Researcher: The target is a ferrous iron transporter FeoA-like domain-containing protein from Eubacteriales.

Target sequence: MYYAKDGQQYIVTQAPQVGILKSLGIVENAVIQKQLTYRMGGPVLLRIDSCEIAIGKDFAEKIMVRG

Starting nanobody, numbered sequentially like the target: QVQLVESGGGPVEAGGSLRLSCAASGRDFDRADMAWFRQAPGKEREFLSVLPWGYDITSIADSVKGRFTMSRDPAKITVYLQMNGLKPEDTAVYYCAAITRDPTLSLYSPEAYDDWGQGTQVTVSS

Folding the sequences together gives this model.
Amino acid sequence: MYYAKDGQQYIVTQAPQVGILKSLGIVENAVIQKQLTYRMGGPVLLRIDSCEIAIGKDFAEKIMVRG
Amino acid sequence: QVQLVESGGGPVEAGGSLRLSCAASGRDFDRADMAWFRQAPGKEREFLSVLPWGYDITSIADSVKGRFTMSRDPAKITVYLQMNGLKPEDTAVYYCAAITRDPTLSLYSPEAYDDWGQGTQVTVSS
């Protein structure tokens, strides 16, 4: 997810099995809108439903998506 | 187990700003996932923002994005909700909430949180 193109919709194919991601809706088969990756190793900004989520690089690199 | 006290509410004119504070204490207060909710009269509690403990992750509701910002102090004993561009629709009781255990429910849901403050009233006049 971290290196995926900005401004596109993706489907999560794999995510770390941690409760915080699940409780925020970041699970396998979730539909997400990737808004952007901030420069200089900054976070990824995405939307799920009516909420915006900012995710740091370490987690964002472990979330796998397909287009 | 976490004790929460909100402050900073009050009357404000439309377009104005307020900064709410939530002082946390008790067991594991500095390791809690912290969130802000609000409840307008006759409505259910609405999710605003969450800062999970120990993760570089934040979330904010679209209804307040760009106007509200949640933050936590370096000592993690106080969280803040900075509210700008206030509208009459923002009139509500604002609540701070916390959970120190791994969440098993959606953090967008009030039912996920174990500890709640008493709330602080924000009233926005037109």
């Amino acid at each position: 997810m971290y290196y995926a193109k900005d401004g596109q919709q993706y489907i999560v194919t794999q995510a770390p099995q941690v409760g915080i991601l699940k409780s925020l809706g970041i699970v396998e088969n979730a539909v997400i809108q990737k808004q952007l990756t901030y420069r200089m190793g900054g976070p990824v900004l995405l939307r799920i439903d009516s909420c915006e989520i900012a995710i740091g690089k370490d987690f964002a690199e472990k979330i796998m998506v397909r287009g | 187990q976490v004790q929460l006290v909100e402050s900073g509410g009050g009357p404000v004119e439309a377009g104005g700003s307020l900064r709410l504070s939530c002082a946390a204490s008790g067991r594991d207060f500095d390791r809690a996932d912290m969130a802000w909710f609000r409840q307008a009269p006759g409505k259910e509690r609405e999710f605003l923002s969450v800062l999970p403990w120990g993760y570089d992750i934040t979330s904010i509701a679209d209804s307040v994005k760009g106007r509200f910002t949640m933050s936590r102090d370096p000592a993690k004993i106080t969280v803040y909700l900075q509210m700008n561009g206030l509208k009459p629709e923002d009139t509500a009781v604002y609540y701070c909430a916390a959970i120190t255990r791994d969440p098993t429910l959606s953090l967008y849901s009030p039912e996920a949180y174990d500890d709640w403050g008493q709330g602080t009233q924000v009233t926005v006049s037109s």

Modeller: All structures and effects on binding here are computed, not measured.

Researcher: The first variant changes binder Tyr55 to Asn, Ser106 to Thr and Tyr108 to Phe. Tyr55 rests against target Ile20 and Phe59, Ser106 grazes target Ser23, and Tyr108 contacts target Leu24 and Cys51, hydrogen-bonding to the Leu24 backbone. Does it stick better?

Modeller: No, predicted binding is much worse. No reliable pose emerges, though losing the aromatic ring at 55 or the hydroxyl at 108 may contribute.

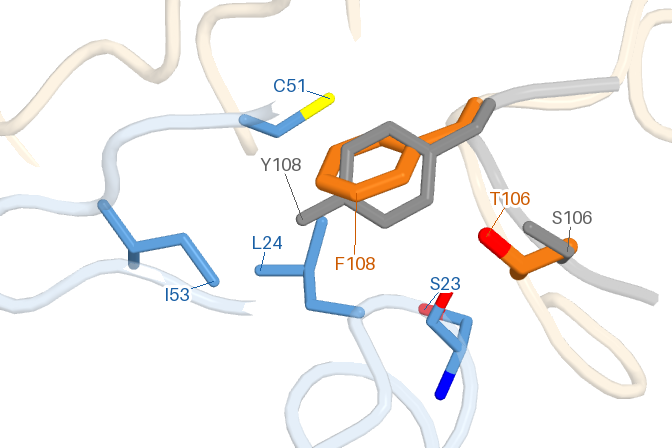
Tyr108 to Phe and Ser106 to Thr are overlaid on the baseline pose, old side chains gray and new orange, with target Ser23, Leu24 and Cys51 in blue. Each close-up shows one of several predicted models, with close polar atoms joined by dashes; the description keeps to bonds found in a majority of the models.

Researcher: Binder Ile57 touches target Phe59, and binder Pro103 touches target Ser23. Should Ile57 to Pro with Pro103 to Thr go into affinity maturation?

Modeller: No, the pair is predicted to undermine binding severely. Its placement is uncertain, but proline could distort the CDR2 stretch that pairs with the target's backbone.

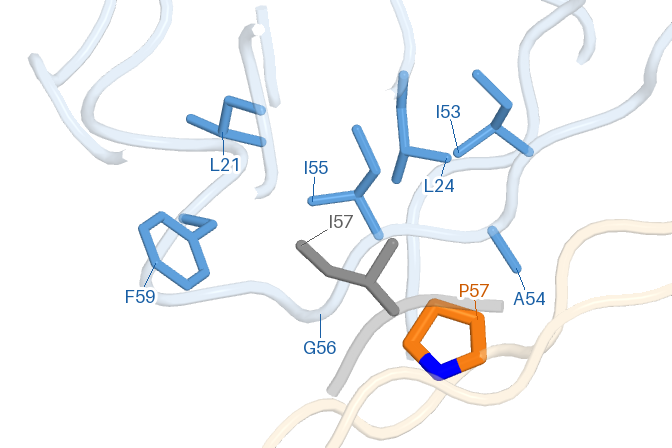
Ile57 to Pro is overlaid on the baseline pose near target Ala54, Gly56 and Phe59.

Researcher: How would you classify Pro103 to Gly with Tyr108 to Pro? The original proline meets target Ser23, and the tyrosine target Leu24 and Cys51.

Modeller: Affinity-reducing, by prediction. There is no dependable pose, though moving a proline and adding glycine could reshape CDR3.

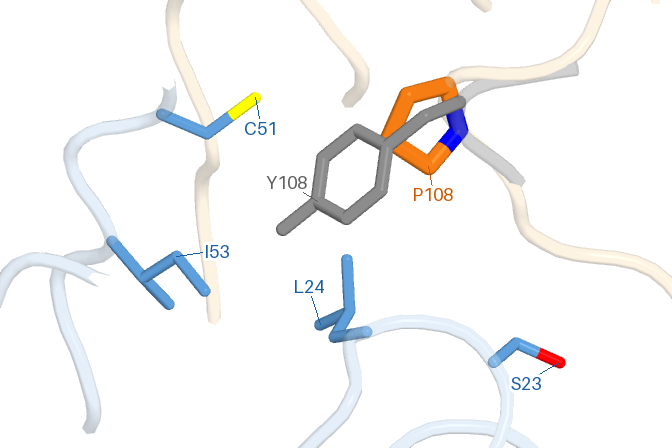
Tyr108 to Pro appears beside target Leu24 and Cys51.

Researcher: Are Ile57 to Lys, Leu105 to Ile and Leu107 to Phe likely to make the binder stickier? Ile57 contacts target Phe59, Leu105 brushes target Ser23, and Leu107 lies against target Ser23 and Leu24, with a backbone hydrogen bond to that serine.

Modeller: No, it is predicted to be far less sticky, with no settled pose. A charge beside the target's nonpolar Phe59 is one possible cost.

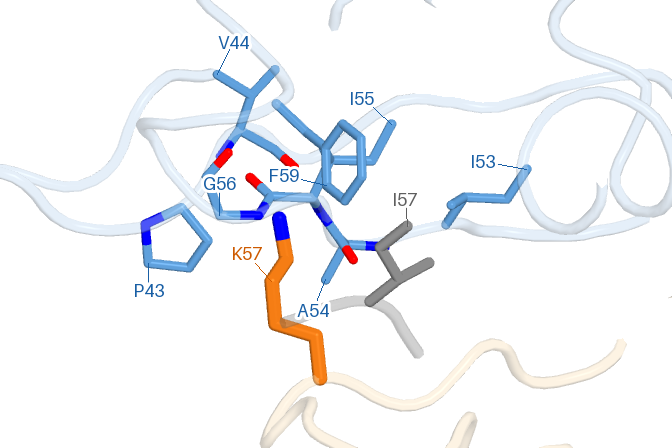
Ile57 to Lys is overlaid on the baseline pose near target Ile55 and Phe59.

Researcher: What happens with Pro52 to Lys, Pro103 to Val and Ser106 to Glu? Binder Pro52 sits against target Ile20, while Pro103 contacts target Ser23 and Ser106 just reaches it.

Modeller: Predicted binding drops sharply. The new contacts cannot be read reliably, but lysine seems a poor neighbour for the target's hydrophobic Ile20.

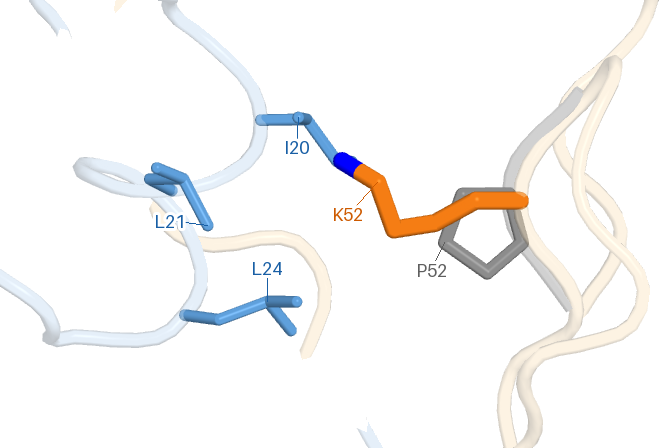
Pro52 to Lys is overlaid on the baseline pose near target Ile20, Leu21 and Leu24.

Researcher: Does Pro103 to Ala with Tyr108 to Leu help the binder stick? These again replace the proline on target Ser23 and the ring on target Leu24 and Cys51.

Modeller: No, modelled binding is much worse, and the pose is unresolved. Leucine is hydrophobic but may not replace a flat ring, although losing the proline could also matter.

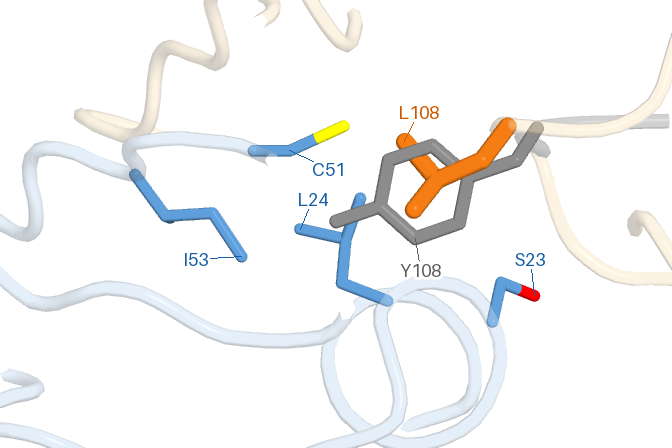
Tyr108 to Leu appears beside target Leu24 and Cys51.

Researcher: Should Asp33 to Asn, Asp102 to Glu and Tyr108 to His go into maturation? Binder Asp33 grazes target Ile20, Asp102 has no steady contact, and Tyr108 has its packing and its hydrogen bond to target Leu24.

Modeller: Yes, they are predicted to boost binding, and this becomes the baseline. His108 loses the hydrogen bond but still touches target Leu24 and Cys51, while Asn33 still grazes target Ile20. Glu102 hydrogen-bonds to the backbone of target Gly19, plausibly through its longer reach. Binder Leu107 gains contact with target Ile20, and binder Ser59 loosens from target Ile53. No single substitution can take the credit.

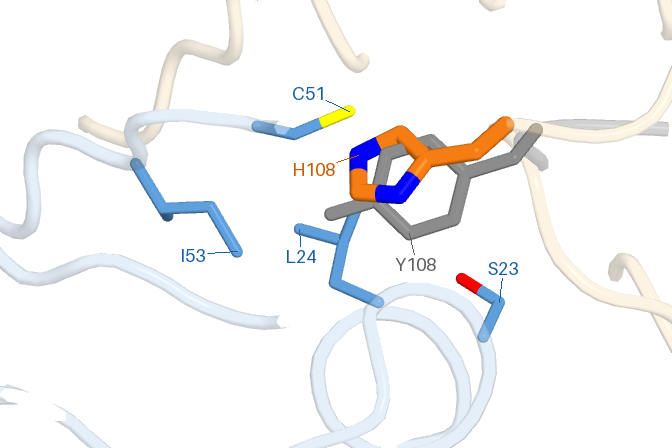
Tyr108 to His appears beside target Leu24 and Cys51.

Researcher: Classify Tyr55 to Phe with Leu107 to Phe. The tyrosine covers target Ile20 and Phe59, and the leucine target Ile20, Ser23 and Leu24.

Modeller: Affinity-reducing, as computed. Both phenylalanines keep those contacts, binder Ile57 gains target Ile55, and binder Leu105 adds a backbone hydrogen bond to target Ser23. However, binder His108 loses target Leu24, perhaps crowded by the bulkier Phe107.

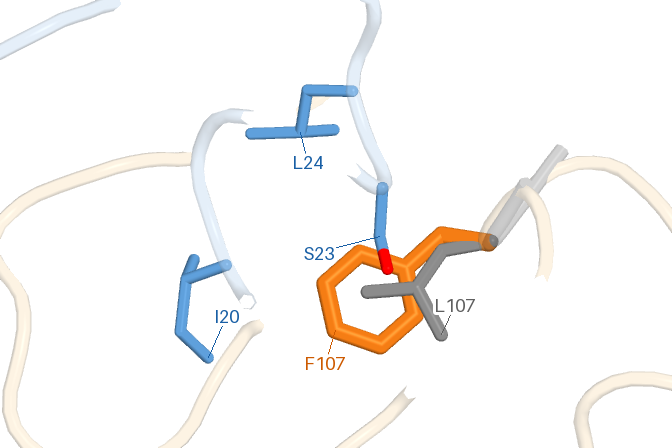
Leu107 to Phe appears with target Ile20, Ser23 and Leu24.

Researcher: Is Thr58 to Gln with Leu107 to Lys likely to be stickier? Binder Thr58 pairs backbone to backbone with target Ala54, and Leu107 lies along the target's Ile20 to Leu24 helix.

Modeller: No, it is expected to be far less sticky. Both positions keep their backbone hydrogen bonds, but Lys107 loses target Leu24, suggesting that a charged side chain suits this nonpolar patch poorly.

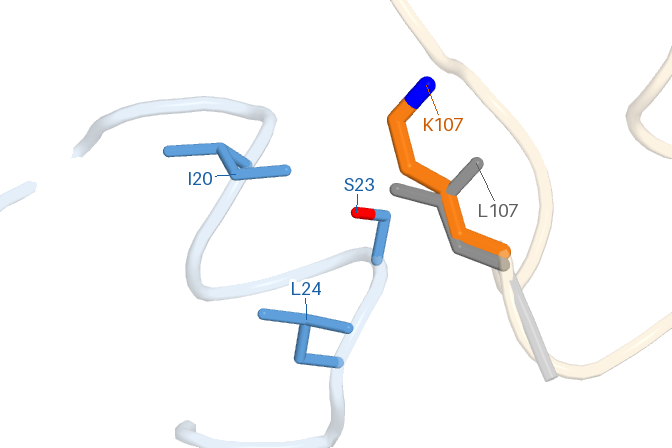
Leu107 to Lys appears with target Ile20, Ser23 and Leu24.

Researcher: What happens with Thr58 to Ser and Ser109 to Gly? The threonine makes that backbone bond to target Ala54, while binder Ser109 has no steady target partner.

Modeller: Predicted binding goes up, and both join the baseline. Ser58 keeps the bond and Gly109 gains no partner, so the contacts do not explain the improvement.

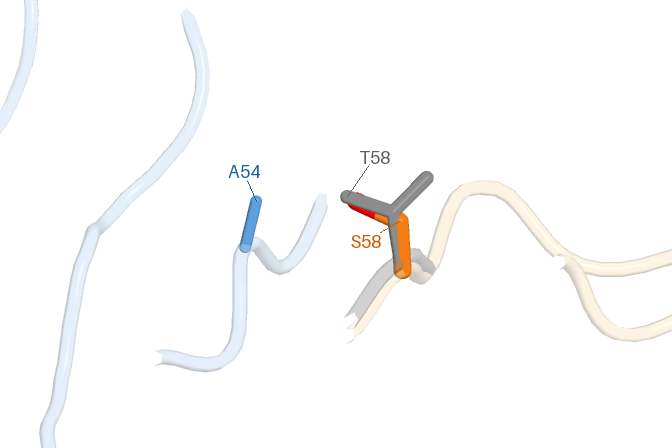
Thr58 to Ser appears beside target Ala54.

Researcher: Do Ile57 to Asp, Pro103 to Ser and Leu107 to His make the binder stick better? Ile57 meets target Phe59, Pro103 now touches target Ile20 and Ser23, and Leu107 touches those two and target Leu24.

Modeller: No, computed binding is much worse, without a trustworthy pose. Making three nonpolar side chains polar probably weakens the hydrophobic packing.

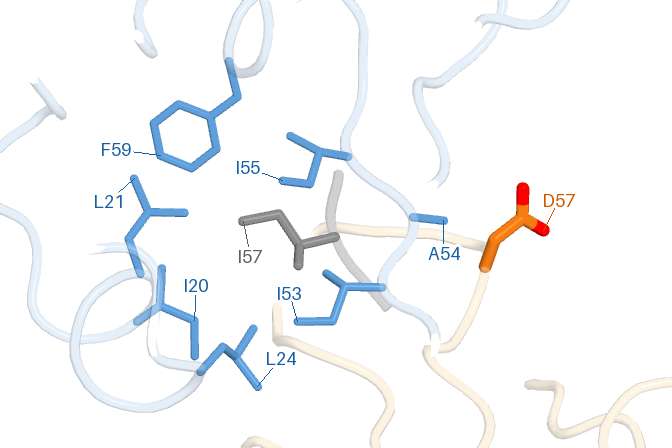
Ile57 to Asp is overlaid on the baseline pose near target Leu24, Ile55 and Phe59.

Researcher: Should Pro52 to Val, Ser58 to Asp and Leu107 to Glu go into maturation? The current residues respectively meet the target's Ile20, its Ala54 backbone and its helix around Ser23.

Modeller: No, they are predicted to undermine binding badly. No clear pose forms, though burying glutamate against that helix would plausibly be costly.

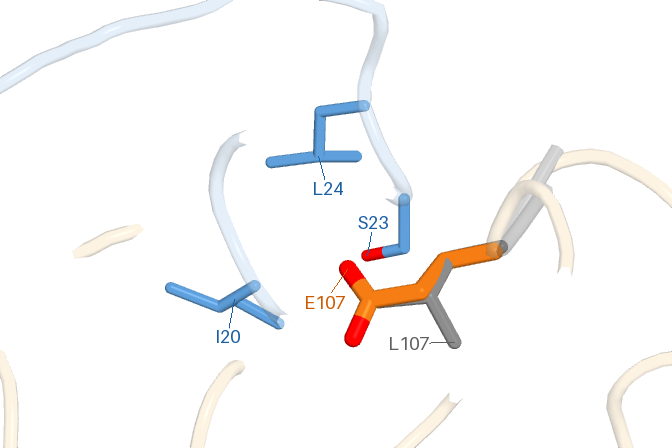
Leu107 to Glu is overlaid on the baseline pose near target Ile20, Ser23 and Leu24.

Researcher: Classify Phe29 to Ala in CDR1 with Ala112 to Gly in CDR3. Neither original residue steadily touches the target.

Modeller: Affinity-enhancing, by prediction, so both enter the baseline. Neither new residue makes steady contact, and binder Pro103 loses its packing against target Ser23. The contacts leave the gain unexplained; an indirect effect on loop shape is possible.

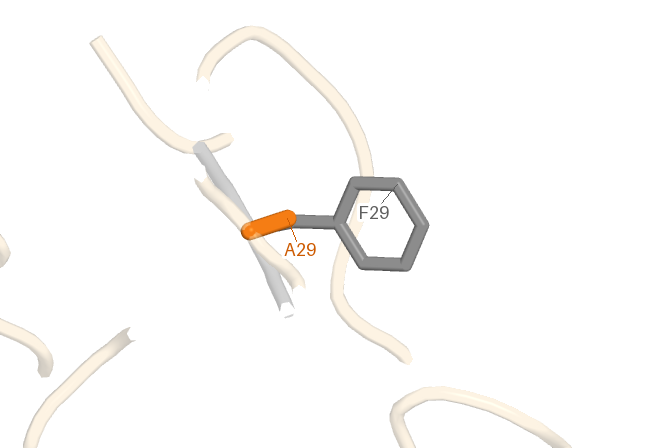
Phe29 to Ala is shown with no target residue close enough to draw.

Researcher: Is Ser59 to Ile with His108 to Glu likely to be stickier? Binder Ser59 skims target Leu24, Cys51, Glu52 and Ile53, while His108 rests on target Leu24 and Cys51.

Modeller: No, it is modelled as far less sticky. Ile59 fits against target Leu24, Cys51 and Ile53. Glu108 keeps target Cys51 but loses Leu24 and lies near target Asp49, where repulsion between the acids may outweigh the added packing.

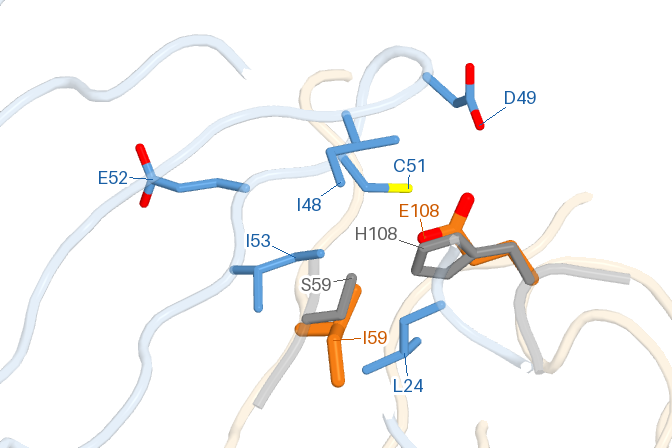
His108 to Glu and Ser59 to Ile appear with target Leu24, Asp49, Cys51 and Ile53.

Researcher: What happens with Tyr55 to His and Ser59 to Lys? The tyrosine covers target Ile20 and Phe59, and the serine lightly touches the patch around target Cys51.

Modeller: Predicted binding goes down. His55 keeps both contacts, and Lys59 reaches target Leu24, Cys51 and Ile53, hydrogen-bonding to the Leu24 backbone. Binder Ile57 and Asp62 also gain contacts, but binder His108 loses target Leu24 and Cys51. The long lysine seems to displace it.

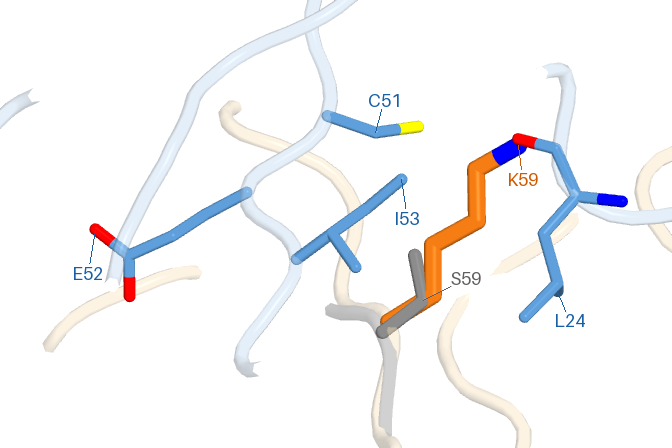
Ser59 to Lys appears with target Leu24, Cys51 and Ile53.

Researcher: Does Ser59 to Asp with Leu107 to Ile improve sticking? The serine skims that same patch, and the leucine now holds target Ser23 through packing and a backbone hydrogen bond.

Modeller: No, predicted binding is much worse, with no reliable pose. Aspartate may be unwelcome near target Leu24 and Glu52, and isoleucine's branching close to the backbone may fit poorly.

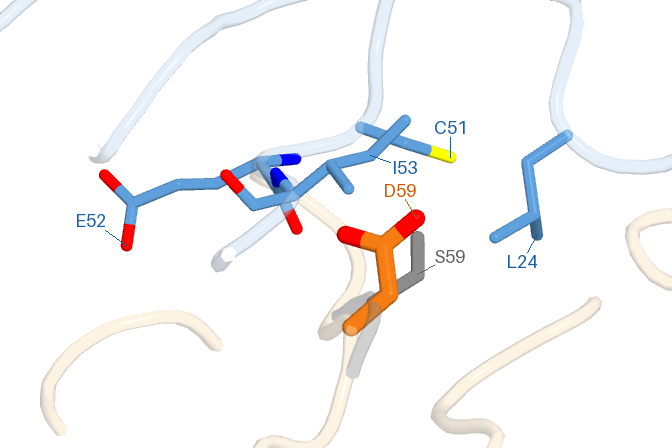
Ser59 to Asp is overlaid on the baseline pose near target Leu24, Cys51, Glu52 and Ile53.

Researcher: Which design is best overall?

Modeller: The one carrying Phe29 to Ala, Asp33 to Asn, Thr58 to Ser, Asp102 to Glu, Tyr108 to His, Ser109 to Gly and Ala112 to Gly. It is predicted to bind far better than the start, with a confidently modelled interface.

Its sequence: QVQLVESGGGPVEAGGSLRLSCAASGRDADRANMAWFRQAPGKEREFLSVLPWGYDISSIADSVKGRFTMSRDPAKITVYLQMNGLKPEDTAVYYCAAITREPTLSLHGPEGYDDWGQGTQVTVSS

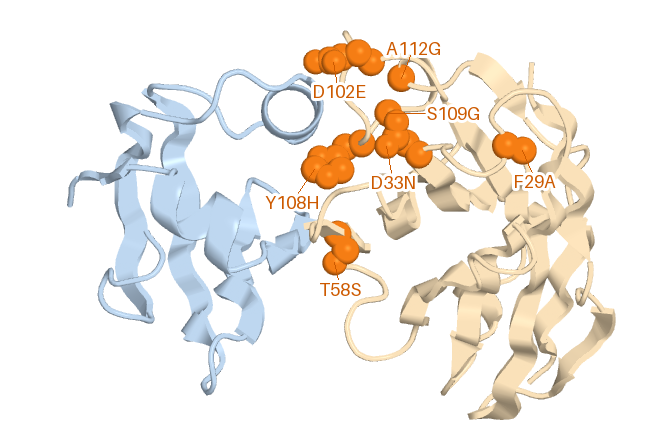
The final complex shows the target in pale blue and the binder in pale orange, with side chains that differ from the start as orange spheres.

Researcher: What does this target want from a binder?

Modeller: The predictions favor backbone pairing of binder Asp56, Ser58, Ile60 and Asp62 with target Gly56, Ala54, Glu52 and Ser50, respectively. Salt bridges join binder Asp62 to target Arg47 and binder Lys65 to target Glu52. Nonpolar or aromatic side chains supply the packing: binder Pro52, Tyr55 and Ile57 over the target's Ile20 and Phe59 patch, and binder Phe47 on target Cys51. In CDR3, the favored design has Glu102 reaching target Gly19, Leu107 on target Ser23, and the His108 ring on target Leu24 and Cys51.

They disfavor variants that put charge at binder positions 52, 57, 59 or 107, enlarge Ser59, replace Leu107 or Pro103, or remove the ring at 108. Because every variant combines substitutions, these preferences remain inferences, and extra contacts alone do not ensure better predicted binding.